Student: What chemical problem does this site on MazF, an mRNA interferase from Halobacteria, pose for a minibinder?

Tutor: Greasy leucine and isoleucine side chains lie beside charged groups and exposed backbone, so a binder must cover the former while giving the latter polar partners. Structures and outcomes here are computed, with a model's assessment of the interface standing in for experiment.

Student: These are the sequences.

Target: MSSVSRGDVVWVTFPDPDDIPDEEFENPHPAVVVQNDTRNQRYDTTIVAPLTTSQDSPEEFADVAVPSTSEGVEEDSIAKLGMLSTVSVPGRIMDQSENSDVWKMGELSASKMNEIEARLEVLLGIA

Starting binder: GLSSEERVQALFSRVARAPDYDEAREAAGEVLRNFPFTPKEAPRFMTRVGALLDIFEDRAERAAQ

Predicted complex (target, then binder):
Amino acid sequence: MSSVSRGDVVWVTFPDPDDIPDEEFENPHPAVVVQNDTRNQRYDTTIVAPLTTSQDSPEEFADVAVPSTSEGVEEDSIAKLGMLSTVSVPGRIMDQSENSDVWKMGELSASKMNEIEARLEVLLGIA
Amino acid sequence: GLSSEERVQALFSRVARAPDYDEAREAAGEVLRNFPFTPKEAPRFMTRVGALLDIFEDRAERAAQ
Repeated sequence: MSSVSRGDVVWVTFPDPDDIPDEEFENPHPAVVVQNDTRNQRYDTTIVAPLTTSQDSPEEFADVAVPSTSEGVEEDSIAKLGMLSTVSVPGRIMDQSENSDVWKMGELSASKMNEIEARLEVLLGIA
Repeated sequence: GLSSEERVQALFSRVARAPDYDEAREAAGEVLRNFPFTPKEAPRFMTRVGALLDIFEDRAERAAQ
């Protein structure tokens, strides 16, 4: 059994289509793990923010740019911090193939994750 | 009045006033006991609580070092 790490970019099967950005209605959908690793190891759920490649998405404080030139994503993306979801890792993130326990696409840099964490503190009303 | 998202955020702000992990958990419990959420609202509220507790846990770990 494997766990995810904070900053992992993963495919997630979302149980509610309202948790997927409307412009990219697609499931499974890419997301980044924002939950800290102590909790990732303690629980079999994690917290994720979906990633979108739509250029029509409004620019908001909750939208964090994730450039493919510096980050472990296949295309320039936006992390949607207003759309956090709690998901079961074995139920929603496990790769169905024989070669992997977690459907991981890549990972974000420490610098980008620090930016995301700072934005989350403001969005949650504690910064 | 408020949309579901606005209602969830307003109730979550009561939890966000807590100074630490234990007070935040207690405040979240109080909100859940006293304010009915729709089936879609409850997961959204609890995810915000989880994200807050995540930050408090990190802050507590750094303060202990």

The first step is F12M, in the binder's first helix, where Phe12 rests against target Leu124. What happens?

Tutor: Predicted affinity increases, so this becomes the working design. Met12 only grazes Leu124, and binder Ala51 loses that contact, while binder Glu57 gains a hydrogen bond to target Asn36. The contacts don't clearly explain the gain.

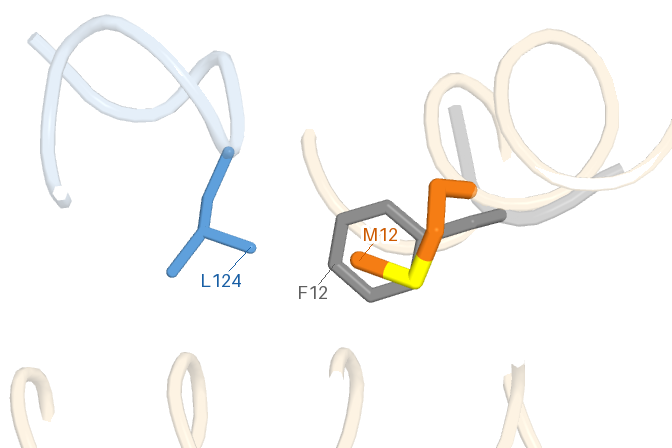
F12M beside target Leu124, with the old side chain gray, the new one orange and target residues blue. These views use one predicted model apiece and draw its polar contacts as dashes; the discussion ignores those that don't recur across predictions.

Student: What about D54Y, in the third helix? Asp54 lies against target Gln35, hydrogen-bonds to Asn36 and forms a salt bridge with Arg39.

Tutor: It ranks far worse, and the model cannot place the binder reliably. A bulky ring probably doesn't fit this close polar network.

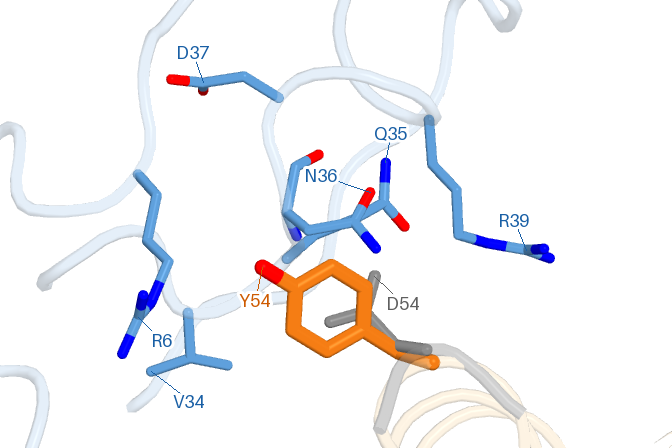
D54Y overlaid on the earlier pose, near target Gln35, Asn36 and Arg39.

Student: And T47N? Thr47 sits against target Leu84 and Ser85, hydrogen-bonding to the backbone and side chain of Thr86.

Tutor: Predicted affinity decreases sharply, leaving no dependable pose. Asparagine is polar too, but likely cannot reproduce threonine's compact pairing of hydroxyl and methyl against this strand.

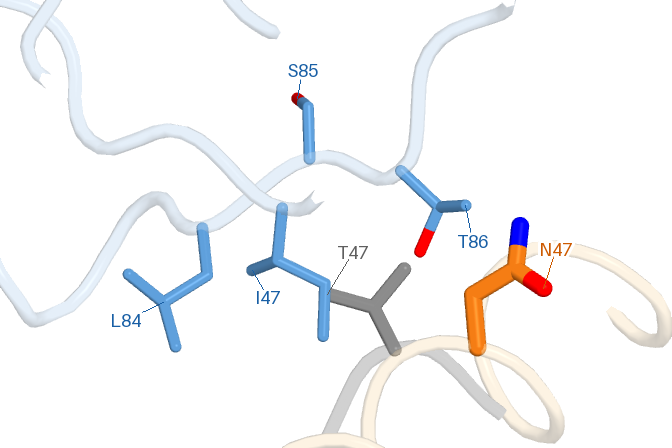
T47N overlaid on the earlier pose, near target Leu84, Ser85 and Thr86.

Student: R44K changes the arginine that pairs with target Asp19.

Tutor: That is predicted to be tolerated, without gain, so Arg44 stays. Lysine finds no lasting partner, suggesting the salt bridge contributes little.

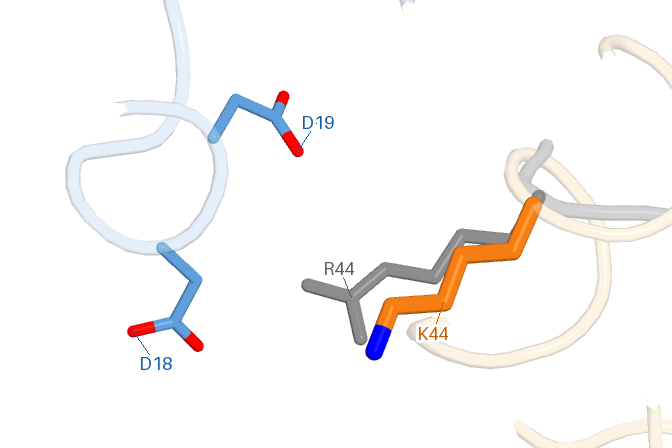
R44K near target Asp18 and Asp19.

Student: How about I55M? Ile55 nestles among target Glu117, Leu120, Glu121 and Ile126.

Tutor: The mutation is predicted to be very damaging, and the binder's placement becomes uncertain. This hollow may need isoleucine's branched shape as well as its greasiness.

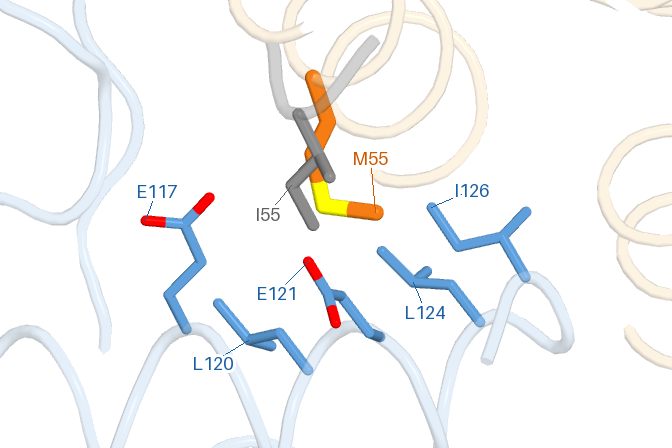
I55M overlaid on the earlier pose, among target Glu117, Leu120, Glu121 and Ile126.

Student: Next come A16V, G50K, E57N and R59V together. Ala16 meets target Gly125, and Gly50 brushes target Ile47. Glu57 engages Asn36, Arg39 and Arg42, while Arg59 pairs with Glu121 and hydrogen-bonds to Ile126's backbone.

Tutor: The combination ranks far worse, with no trustworthy pose. Lost salt bridges or crowding at the small residues could be responsible; this step cannot separate them.

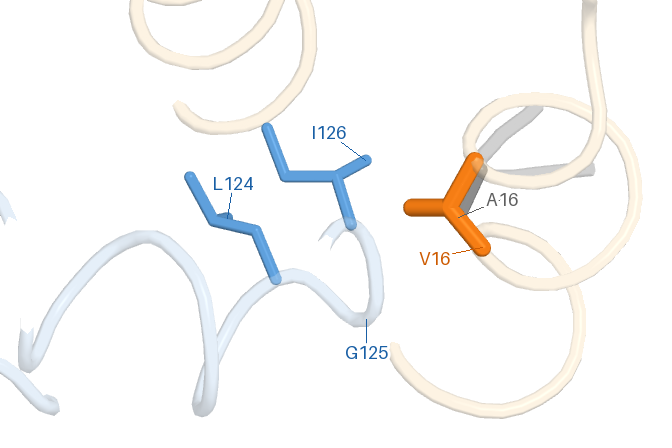
A16V overlaid on the earlier pose, near target Leu124, Gly125 and Ile126.

Student: What of R44K, I55V, E57D and R59H? These touch the contacts with target Asp19, the Leu120 hollow, Arg39 and Glu121, respectively.

Tutor: Predicted affinity decreases steeply, and no clear pose emerges. R44K was tolerated alone, so suspicion falls on the others, whose shorter side chains may not reach their partners.

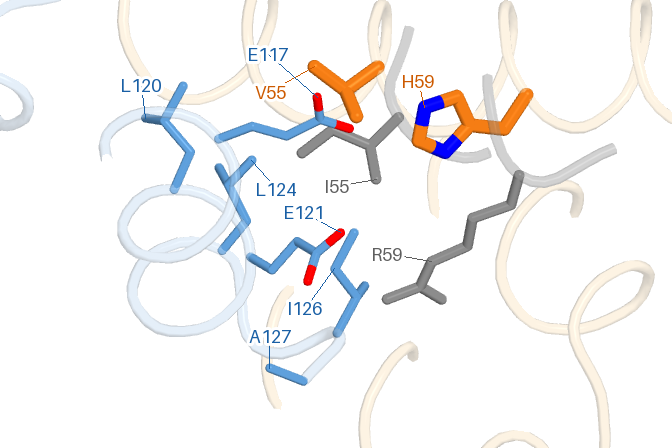
I55V and R59H overlaid on the earlier pose, near target Leu120, Glu121 and Ile126.

Student: Then Q9R, R44E, E57Q and R62K? Gln9 and Arg62 lightly touch target Leu123 and Glu117, while Arg44 and Glu57 hold their salt bridges.

Tutor: Together they are predicted to be severely damaging, leaving the pose unresolved. Glu44 might repel target Asp19, but no mutation is isolated.

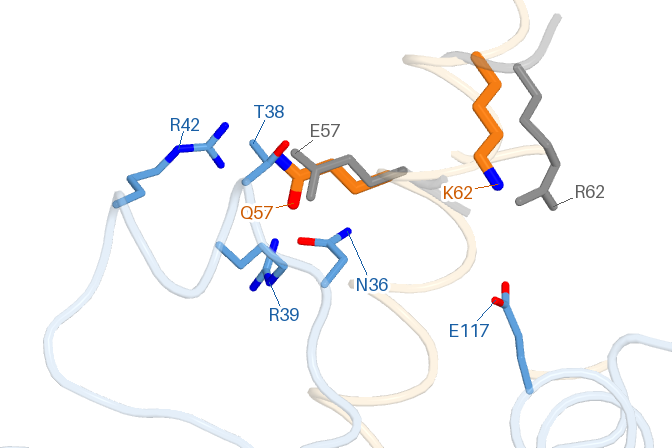
E57Q and R62K overlaid on the earlier pose, near target Arg39, Arg42 and Glu117.

Student: And R59S alone, at the arginine linking target Glu121 and Ile126's backbone?

Tutor: It ranks far worse, without a credible pose. Serine is uncharged and presumably too short to span those partners.

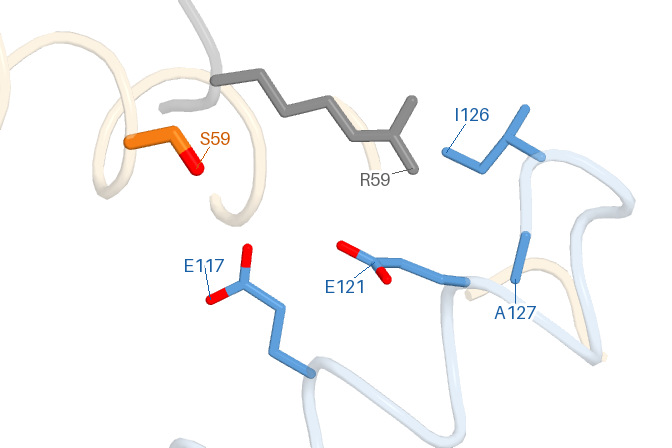
R59S overlaid on the earlier pose, near target Glu121 and Ile126.

Student: R44L puts a hydrophobic residue where arginine meets target Asp19.

Tutor: Predicted affinity is essentially unchanged, and the working design stands. Leu44 makes no persistent contact, so even the positive charge seems dispensable.

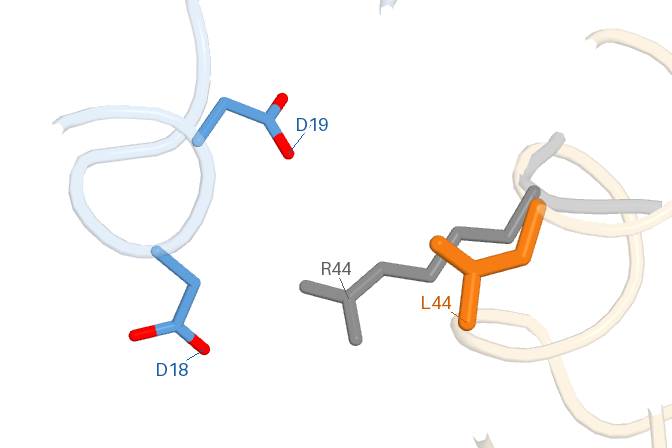
R44L near target Asp18 and Asp19.

Student: Consider T47V, G50D, I55L and R59H. The old residues contact target Thr86, Ile47, the Leu120 hollow and Glu121, respectively.

Tutor: This set ranks much worse, and the model settles on no convincing arrangement. Valine lacks threonine's hydroxyl, leucine branches differently and histidine has less reach than arginine; any could contribute.

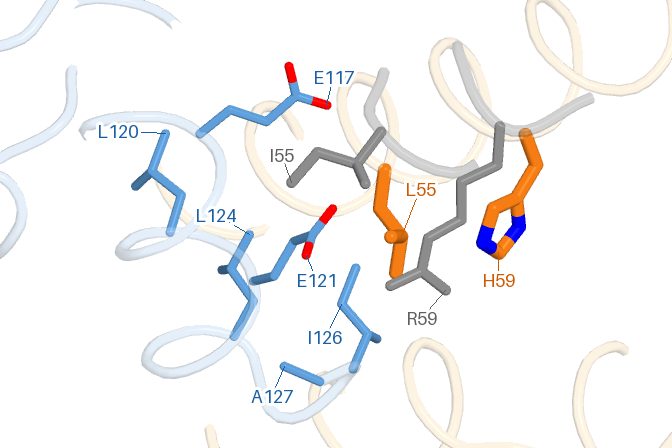
I55L and R59H overlaid on the earlier pose, near target Leu120, Glu121 and Ile126.

Student: What about L52K, D54G, D58E and R59K? Leu52 leans on target Ile126, Asp54 and Asp58 hydrogen-bond to Asn36, and Arg59 holds Glu121. Asp58 also lies near the like-charged Glu117.

Tutor: Predicted affinity decreases greatly, and the pose is unreliable. Charge against Ile126 and glycine within a helix are both plausible costs, though the blame cannot be assigned.

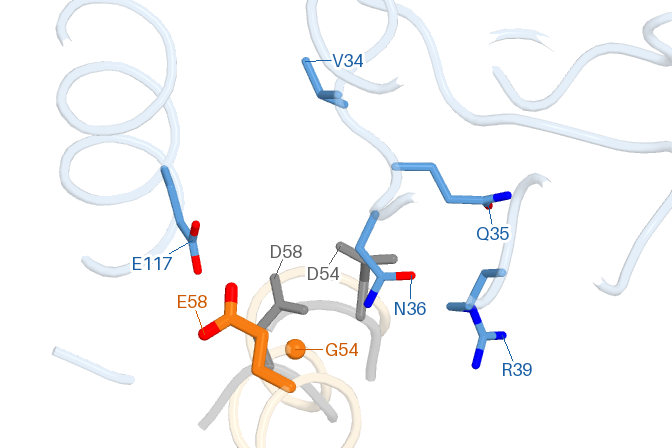
D54G and D58E overlaid on the earlier pose, near target Asn36, Arg39 and Glu117.

Student: R59K by itself keeps the positive charge facing target Glu121 and Ile126's backbone. How does it fare?

Tutor: It is predicted to be highly damaging, again without a reliable placement. With serine also ranking far worse, the site seems to need arginine's long reach and broad guanidinium group, which can bond to several partners at once.

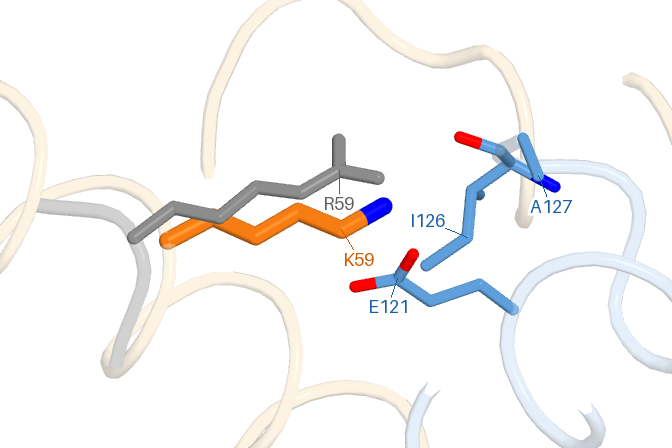
R59K overlaid on the earlier pose, near target Glu121, Ile126 and Ala127.

Student: And A16V, L52K, R59Y and R62K, whose original residues meet target Gly125, Ile126, Glu121 and Glu117, respectively?

Tutor: They rank far worse, with the pose in doubt. Losing Arg59 might suffice, so this says little about the others.

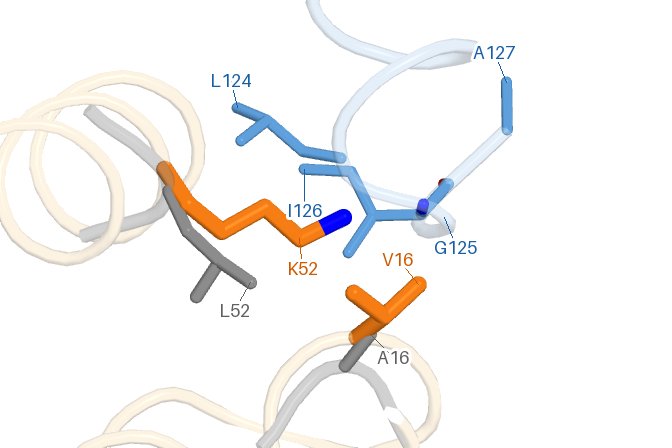
A16V and L52K overlaid on the earlier pose, near target Gly125 and Ile126.

Student: E57L replaces the glutamate that hydrogen-bonds to target Asn36 and pairs with Arg39 and Arg42.

Tutor: It is predicted to be tolerated, ranking about level, so Glu57 stays. Leucine rests against Asn36 and Arg39. Binder Asp54 loses some contacts, but binder Glu61 bonds to Asn36 and Arg62 pairs with target Glu117, perhaps compensating.

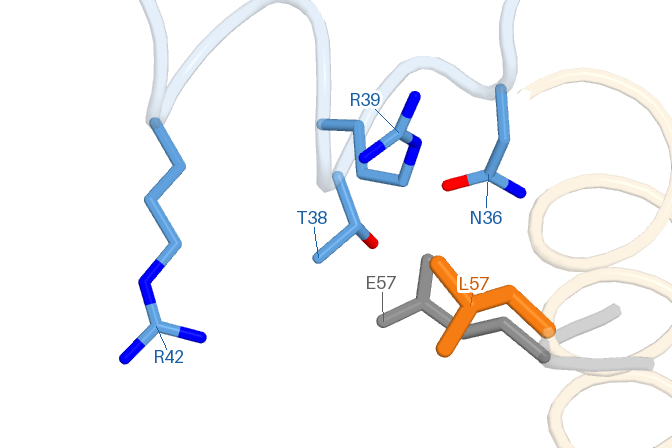
E57L near target Asn36, Arg39 and Arg42.

Student: What does D54Q do to the aspartate's network with target Gln35, Asn36 and Arg39?

Tutor: Predicted affinity increases, and it joins the working design. Gln54 hydrogen-bonds to the backbone of target Val34 and Asn36 and still lies against Gln35 and Arg39, although its salt bridge goes and binder Glu57 loses Asn36 and Arg42. A slender amide, able to donate hydrogen bonds, probably suits this backbone better than aspartate or bulky tyrosine.

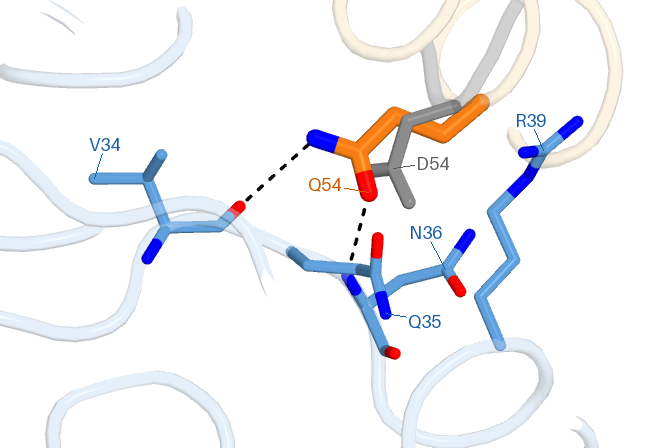
D54Q near target Val34, Gln35, Asn36 and Arg39.

Student: Then D58G? Asp58 hydrogen-bonds to target Asn36 while sitting near negative Glu117.

Tutor: That ranks worse and is dropped. Gly58 keeps no stable contact, and binder Gln54 shifts its bonding from Val34 toward Asn36. Any relief from repulsion is apparently outweighed by the lost hydrogen bond or a floppier helix.

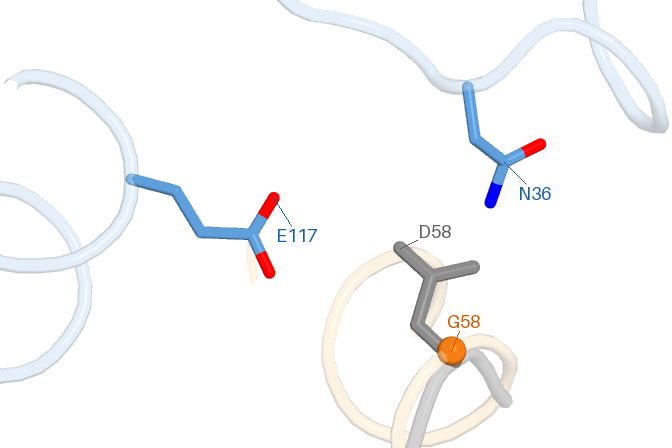
D58G near target Asn36 and Glu117.

Student: What about G1H, R44M, G50N and D58N? Gly1 has no regular partner, Arg44 pairs with target Asp19, Gly50 skims Arg39 and Ile47, and Asp58 still sits between Asn36 and Glu117.

Tutor: The set is predicted to be advantageous and is kept. Asn58 hydrogen-bonds to both Asn36 and Glu117, His1 and Met44 make no lasting contact, and Asn50 only skims the target. Binder Ile55 gains contact with Glu117 and Leu120, while Gln54 loses Val34 and Lys40 loses target Asp16. Trading repulsion for a hydrogen bond is an appealing explanation, but D58N is never tested alone.

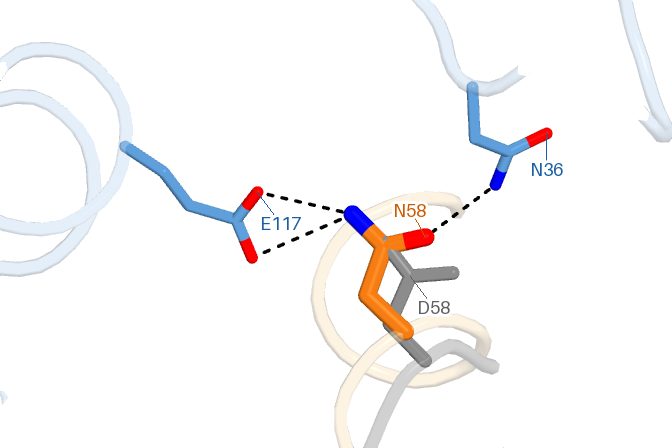
D58N near target Asn36 and Glu117.

Student: Which design is best overall?

Tutor: That last one, carrying G1H, F12M, R44M, G50N, D54Q and D58N. It ranks far better than the start, with a confidently predicted interface.

Final binder: HLSSEERVQALMSRVARAPDYDEAREAAGEVLRNFPFTPKEAPMFMTRVNALLQIFENRAERAAQ

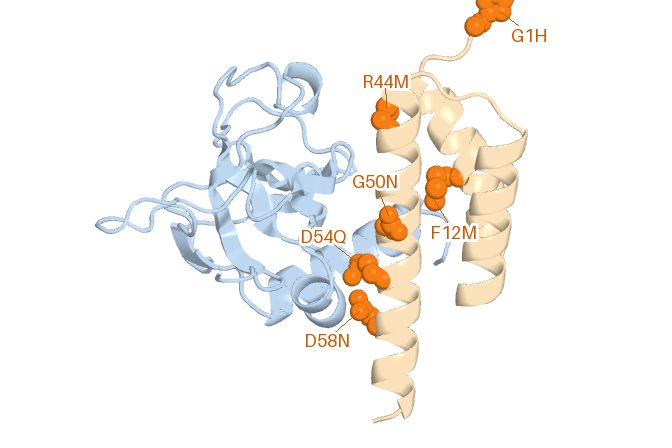
The final complex, with the target pale blue, the binder pale orange and side chains that differ from the start as orange spheres.

Student: So what does this target want?

Tutor: The predictions favor an interface carried by the binder's third helix: Thr47 bonding to target Thr86, branched Ile55 in the hollow by Leu120, and Arg59 linking Glu121 to Ile126's backbone. Binder Leu52 and Phe56 also cover Ile126, though neither is tested alone. Around target Asn36, the predictions favor neutral amides: glutamine at binder position 54 and, less certainly, asparagine at 58. Positions 44 and 57 appear more forgiving. They argue against tyrosine at 54, glycine at 58, and even seemingly mild replacements of Thr47, Ile55 or Arg59.